Side-chain substitutions in a nanobody against a RelE/ParE family toxin

The surface this nanobody covers runs from a group of strands, rich in arginine, onto neighbouring helices that offer leucines and other nonpolar side chains. It belongs to a bacterial RelE/ParE family toxin from a type II toxin-antitoxin system.

Target sequence: MTSYRLRFHKLALAEWHKVDGSLREPLKKKLTERLKNPRIPSAALSGMPDYYKIKLRSAGYRLVYRVDDDVVFVTVITVGKRDKQTVYETAQSRINNNP

Starting nanobody, 126 residues: QVQLVETGGGLVQPGGSLRLSCTASGFTFWNYLMNWVRQAPGKGLEWLSGIDPIFDDAYYADSVKGRFTISRDNAKNTLYLQMNSLQPDDTAVYFCAKADLTEDSPVGSVDGIDYWGQGTQVTVSS

Here is the predicted structure of the unmutated complex.
């Protein structure tokens, strides 16, 4: 089973640094699990192939990542306290502006 | 102001060991990908090892895997490289380097490194 490595879109890294430390820990735990098997059908974003989400339900935080099989990376595209529609719009903007 | 200061270089006989240190200041040390990179005389930059800021996972180039160990002490803002079984081909200037963990500067790349130390000379000779 291929283990993926983590990296960030540059704007997502800035967002990650703003996440409170107590919320970063559960996000890291979920990311660890996803790096082992990142393509989870129930987490797939509709209309965005290769893009998946992680949610911290109690905190209202969402994280969107892309699976880059060619280089074996999971790339975090957005992270923050946002509604579902805003997260999708932010991720789409980052695809179009930074391949 | 970001500063990276390497120490611990020197002359060592083949088969010997050295431990390099890099003291960092001017940034939140544990938030960044920290790397060791070397440059042998007349050669290009060679990435050796990195430790990621998310999981503290260590990564190594094949040329040093099993002989070198990267580590860090976040309380002292210090990055280390333990180098064992040194050979003449390890002779180089060794740099501590800081990068963001992004698509432009992923683990294993020198191209996106934004801050470098001055380097410390390691010479492996009889």
């Amino acid at each position: 089973m291929t283990s993926y490595r983590l990296r960030f879109h540059k704007l997502a890294l800035a967002e990650w640094h703003k996440v409170d430390g107590s919320l970063r820990e559960p996000l890291k735990k979920k990311l660890t699990e996803r790096l082992k098997n990142p393509r989870i059908p129930s987490a797939a974003l509709s209309g965005m192939p290769d893009y998946y989400k992680i949610k911290l339900r109690s905190a209202g935080y969402r994280l969107v990542y892309r699976v880059d099989d060619d280089v074996v990376f999971v790339t975090v595209i957005t992270v923050g306290k946002r509604d579902k529609q805003t997260v999708y719009e932010t991720a789409q903007s980052r695809i179009n502006n930074n391949p | 102001q970001v500063q990276l200061v390497e120490t611990g270089g020197g002359l060592v006989q083949p088969g010997g060991s050295l431990r390099l240190s890099c003291t960092a200041s001017g940034f939140t040390f544990w938030n960044y990908l920290m790397n060791w990179v070397r440059q042998a005389p007349g050669k290009g930059l060679e990435w050796l090892s990195g430790i990621d800021p998310i999981f503290d996972d260590a990564y190594y180039a094949d040329s040093v895997k099993g002989r070198f160990t990267i580590s860090r002490d976040n309380a002292k803002n210090t990055l280390y490289l333990q180098m064992n079984s040194l050979q003449p081909d390890d002779t180089a200037v060794y740099f501590c380097a800081k990068a963001d963990l992004t698509e432009d500067s992923p683990v294993g790349s020198v191209d996106g490194i934004d801050y470098w130390g001055q380097g410390t000379q390691v010479t492996v000779s009889s």

All structures and binding outcomes here are computed, and none has been checked by experiment. Residues are numbered sequentially along each chain, without an antibody numbering scheme. Every substitution is in the binder, and each mutant is compared with the reference, meaning the best design so far.

1. Binder F55, in CDR2, rests against target L6, K28 and L35. If we make F55→M, do we lose affinity? Yes, predicted affinity falls. The mutant has no reliable pose, so its contacts are unknown. Methionine is still hydrophobic, but its flexible, unbranched chain may fit this patch less snugly.

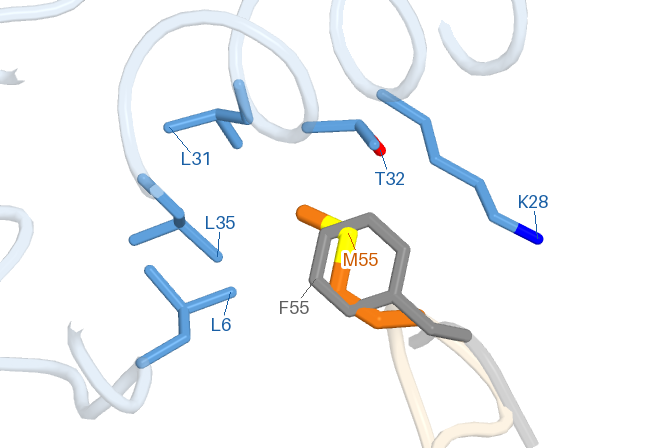
F55→M beside target L6, K28, L31, T32 and L35, with the old side chain in gray, the new one in orange and target residues in blue. Here and below, any dashes link polar atoms that lie close in one sampled model; the text counts only contacts that most of the models share.

2. Binder E103, in CDR3, touches target R7 and T75, shares a backbone hydrogen bond with F8, and forms a salt bridge with R66 while lying near the like-charged D68. Is E103→K a help, a hindrance, or neither? A severe hindrance, by prediction. No dependable binding mode emerges. Reversing the charge probably turns attraction to target R66 into repulsion.

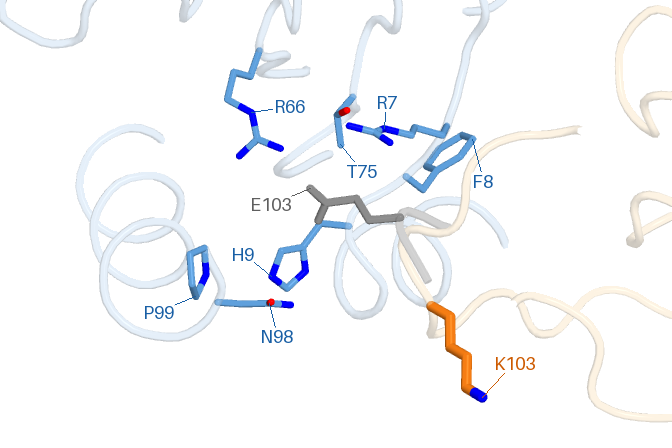
E103→K laid onto the earlier design's pose, near target R7, F8, R66 and T75.

3. Binder D100, in CDR3, lies against target L13. Should D100→I be considered a downgrade from the reference? Yes, a large predicted downgrade, and the complex cannot be placed with confidence. Isoleucine looks like a natural partner for leucine, so the aspartate may have another job, such as shaping the loop.

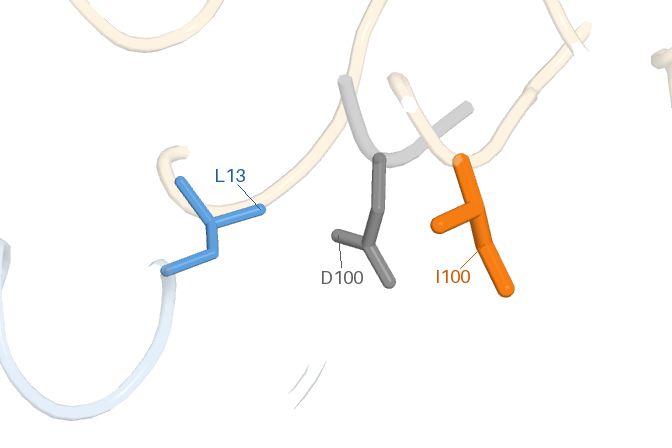
D100→I next to target L13.

4. Binder N31, in CDR1, meets target H17. Does N31→F leave the target bound more firmly? No, less firmly in the model. The resulting pose is too uncertain to read, but a phenyl ring may be too bulky or too nonpolar for a spot held by a small amide.

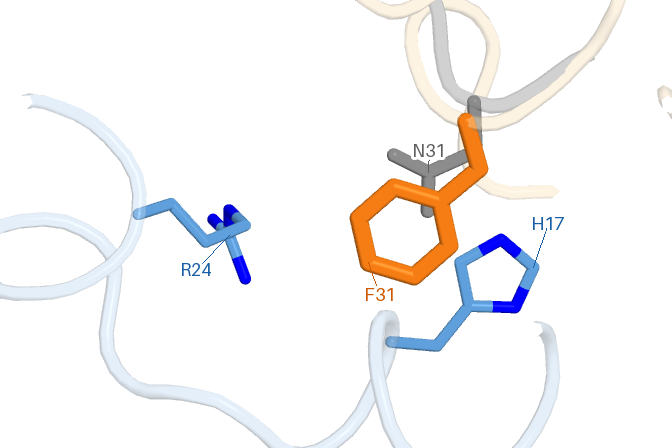
N31→F with target H17 and R24.

5. Binder T102, in CDR3, contacts target L13. Does making T102→N cost us affinity? Yes, computed affinity drops sharply, and no trustworthy pose remains. Asparagine is polar too, but it lacks threonine's methyl group and branching next to the backbone, which may help hold the loop in shape.

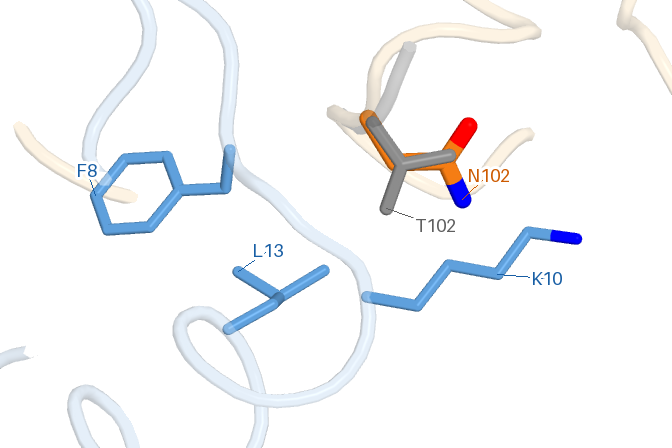
T102→N near target F8, K10 and L13.

6. The backbone of binder L101, in CDR3, hydrogen-bonds to that of target F8. What is the verdict on L101→Q: help, hindrance, or neither? A major hindrance to predicted binding, with no settled placement on the target. Glutamine could make the same backbone bond, which suggests that the nonpolar leucine side chain helps position this segment.

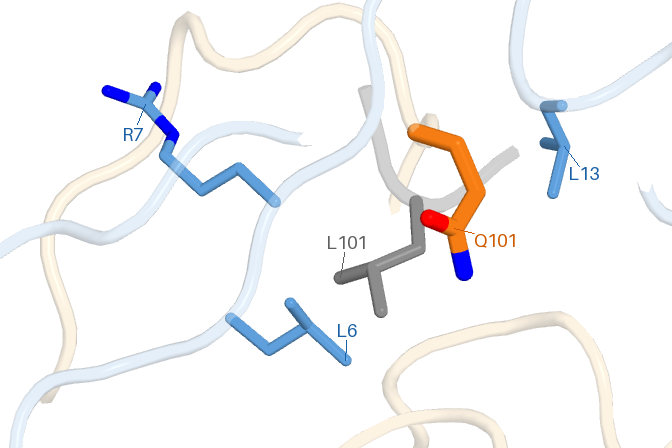
L101→Q alongside target L6, R7 and L13.

7. Binder P53, in CDR2, has no consistent contact with the target. Is P53→Q a step down from the reference? Yes, the prediction puts it far below. The mutant's pose is unreliable, and contacts offer no explanation. Proline restricts the backbone and may thereby aim its binder neighbours I54 and F55 at the target.

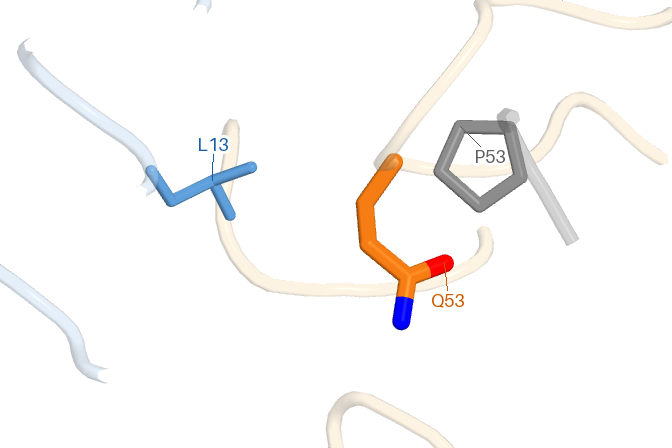
P53→Q shown with target L13.

8. The ring of binder F55 sits against target L6, K28 and L35. Is the target held more firmly after F55→L? Yes, more firmly by prediction, and this mutant becomes the reference. Leucine keeps target L6 and K28 but not L35. Binder L101 gains contact with target L6, while binder I54 stops packing against target K28. A compact, branched side chain may let the loops seat better than phenylalanine or methionine does.

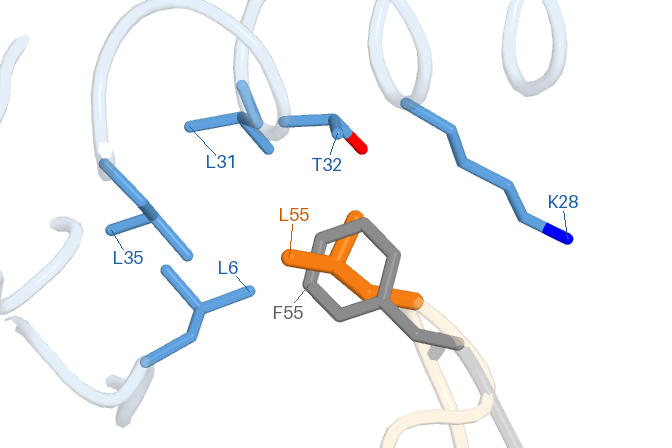
F55→L among target L6, K28, L31, T32 and L35.

9. Binder D100 still leans on target L13. If we make D100→I with L55 now in the binder, do we lose affinity? Yes, modelled affinity falls steeply, and again no credible pose appears. The same result in both backgrounds supports a role for aspartate that hydrophobic bulk cannot fill.

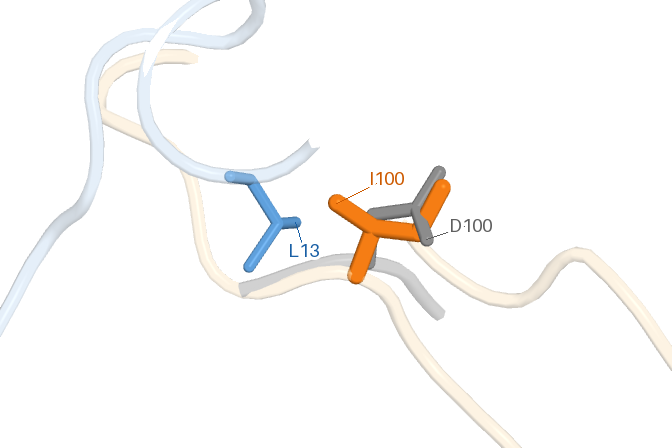
D100→I beside target L13.

10. Binder D56, in CDR2, makes no lasting contact with the target. Does D56→G help binding, hinder it, or do neither? It hinders predicted binding. Glycine makes no lasting contact either, so the interface does not explain the loss. Added backbone freedom may loosen CDR2.

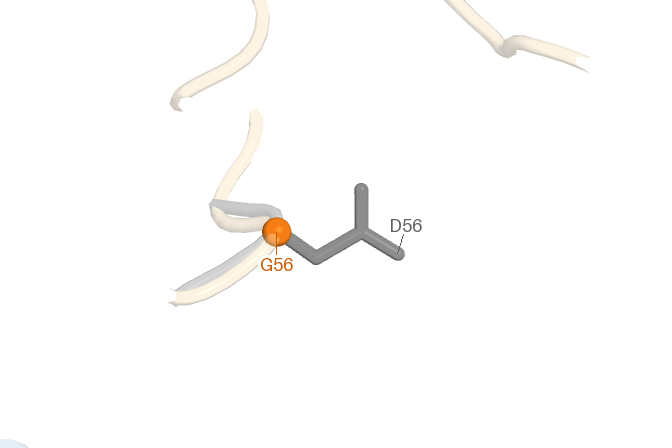
D56→G, with no target residue close enough to be drawn.

11. Next along the binder, D57 also lacks a regular partner on the target. Should we count D57→I as a downgrade? No, it is a predicted upgrade, and I57 joins L55 in the reference. Isoleucine gains no steady contact, leaving the cause unclear. An uncharged, hydrophobic residue here may favor a useful CDR2 conformation.

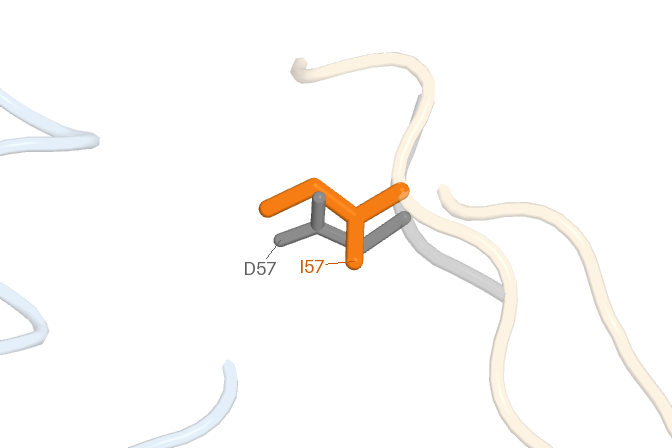
D57→I, with no target residue near enough to show.

12. Binder L101 now lies against target L6 and R7, besides its backbone bond to F8. Would L101→V give a firmer hold than the reference has? No, a much weaker one is expected, and the pose becomes uncertain. Valine is hydrophobic but shorter, and it branches closer to the backbone. Together with the glutamine result, this suggests that leucine's shape matters as well as its nonpolar character.

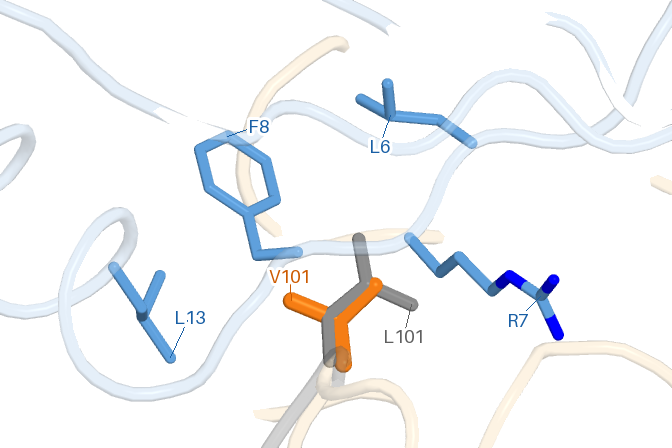
L101→V with target L6, R7, F8 and L13.

13. Binder Y59, in CDR2, packs against target R5. Do we give up affinity with Y59→W? Yes, a great deal, according to the prediction. Tryptophan still meets target R5, and binder V107 adds a backbone hydrogen bond to that residue, so the contacts do not account for the drop. The larger ring may fit awkwardly, or tyrosine's hydroxyl may be missed.

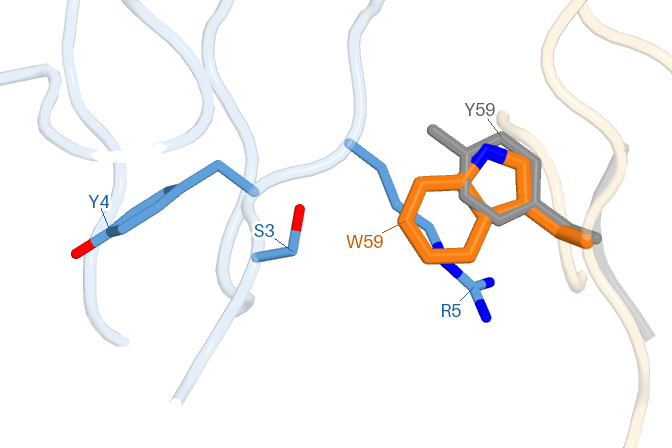
Y59→W near target S3, Y4 and R5.

14. Binder P106, in CDR3, rests on target F73. Would P106→Y be a help, a hindrance, or neither? A hindrance, as modelled. Tyrosine keeps target F73 and reaches R7, binder V107 settles against target R5, and binder E103 is no longer close to the like charge of target D68. These changes look favorable, but losing proline's hold on the loop backbone may outweigh them.

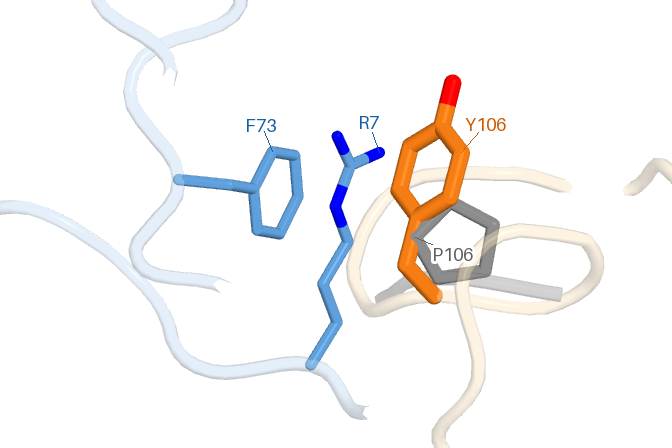
P106→Y alongside target R7 and F73.

15. Binder D52, in CDR2, only grazes target L6. Does D52→E rank as a downgrade from the reference? No, it is a computed upgrade, and E52 is carried forward with L55 and I57. Glutamate likewise just brushes target L6, but binder L55 now reaches target L31. The same charge on a longer side chain may adjust the loop and improve packing nearby.

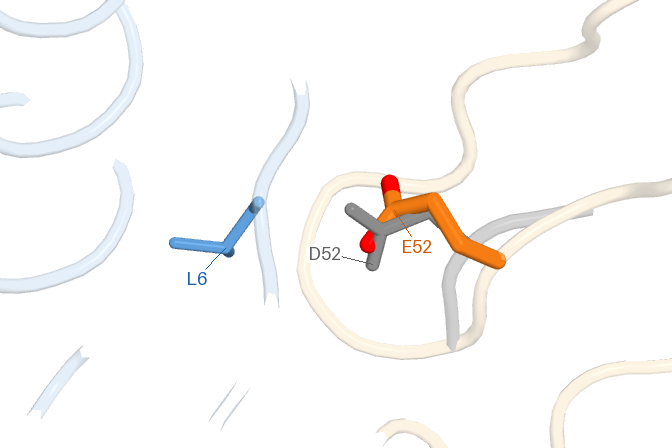
D52→E next to target L6.

16. Binder E103 retains its contacts with target R7, F8 and T75 and its salt bridge to R66, close to D68. Does E103→R leave the target more tightly bound? No, far less tightly in the prediction. Arginine keeps only the backbone bond to target F8, and binder D100 loses target L13. As with lysine, a positive charge seems poorly suited to a site beside target R7 and R66.

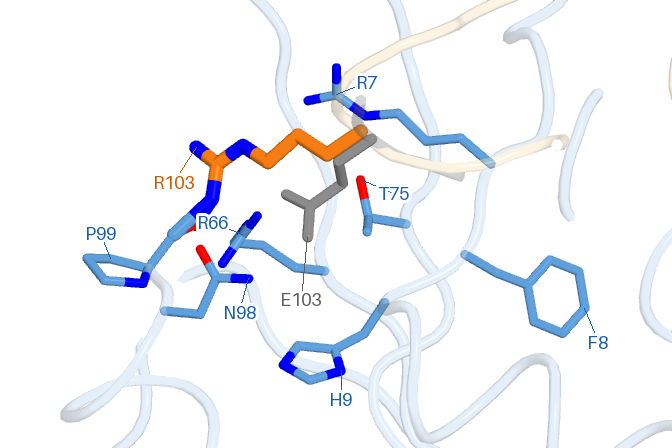
E103→R near target R7, F8, R66 and T75.

17. Binder I57 now makes glancing contact with target L35. If we make I57→K, does affinity suffer? Yes, expected affinity falls a long way. Lysine finds no steady partner, and binder L55 loses target L31. Since isoleucine outranks both aspartate and lysine, a nonpolar residue probably suits this edge of the hydrophobic patch better than either charge.

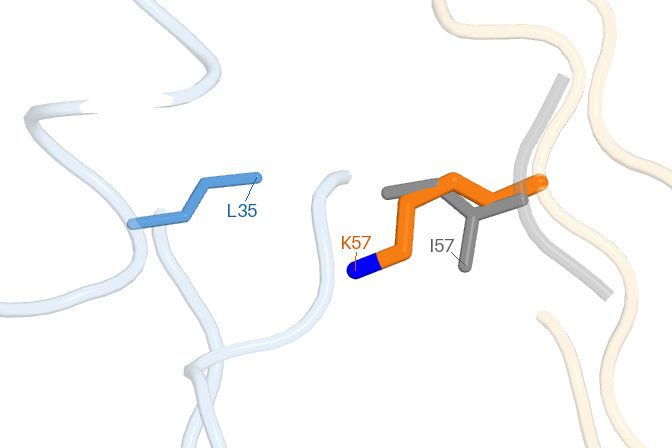
I57→K shown with target L35.

18. In the current reference, binder T102 lightly brushes target R7, F8, K10 and L13. How should we judge T102→S: help, hindrance, or neither? A serious hindrance to computed binding. Serine still skims target R7 and F8 but no longer K10 or L13. Like asparagine, it lacks threonine's methyl branch, which may matter more to loop shape than such light contacts suggest.

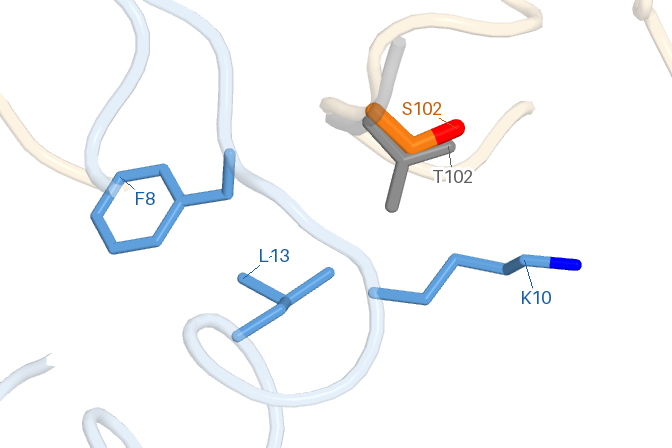
T102→S beside target F8, K10 and L13.

19. Binder V107, in CDR3, is in faint contact with target R5 and F73. Should V107→W be regarded as a downgrade? Yes, a large one by prediction. Tryptophan packs against both and hydrogen-bonds to the backbone of target L6. However, binder D100, L101 and P106 lose their packing against target L13, R7 and F73, respectively. The big ring appears to make its contacts by displacing the rest of CDR3.

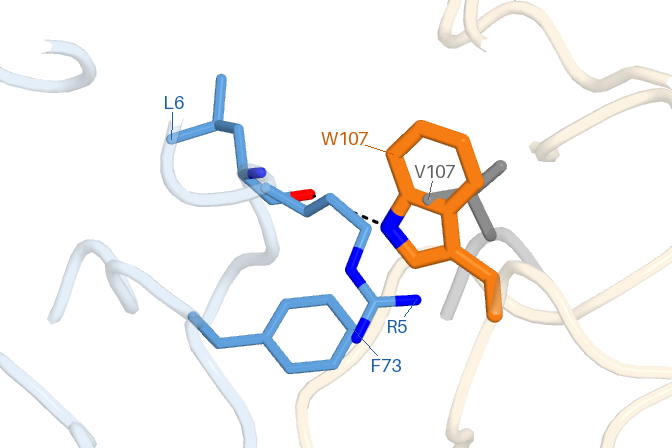
V107→W among target R5, L6 and F73.

The best design overall carries D52→E + F55→L + D57→I, all in CDR2. Its predicted binding is far better than that of the start, and its interface is modelled with confidence.

Final nanobody: QVQLVETGGGLVQPGGSLRLSCTASGFTFWNYLMNWVRQAPGKGLEWLSGIEPILDIAYYADSVKGRFTISRDNAKNTLYLQMNSLQPDDTAVYFCAKADLTEDSPVGSVDGIDYWGQGTQVTVSS

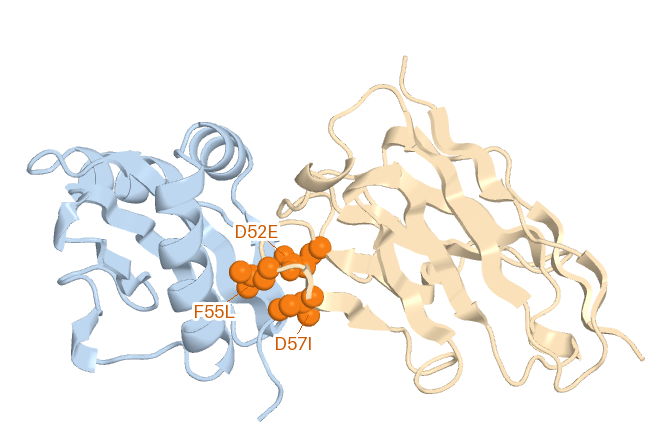
The whole final complex, with the target in pale blue, the binder in pale orange and the side chains from D52→E + F55→L + D57→I as orange spheres.

What, then, does this target want from a binder? In CDR2, the predictions favor compact, branched hydrophobic side chains. Binder I54 covers target L6, F8 and W16, while binder L55 covers target L6, K28, L31 and L35 in the final complex. Around them, the binder does best with glutamate at 52, proline at 53, aspartate at 56 and isoleucine at 57, although these touch the target little or not at all. Elsewhere, the predictions favor keeping binder Y59 against target R5 and the small, polar binder N31 against target H17.

In CDR3, they favor the starting residues. Binder L101 and E103 pair with the backbone of target F8, with the leucine packing against target L6 and R7 and the glutamate supplying a negative charge for target R66. Binder D100 sits on target L13, binder P106 sits on target F73, and threonine is preferred at binder position 102.

The predictions argue against a positive charge at binder positions 57 and 103, larger aromatic side chains at 31, 59, 106 and 107, and substitutions likely to loosen either loop. Even conservative trimming at binder 101 or 102 is costly in the models, and added contacts do not by themselves make a better design.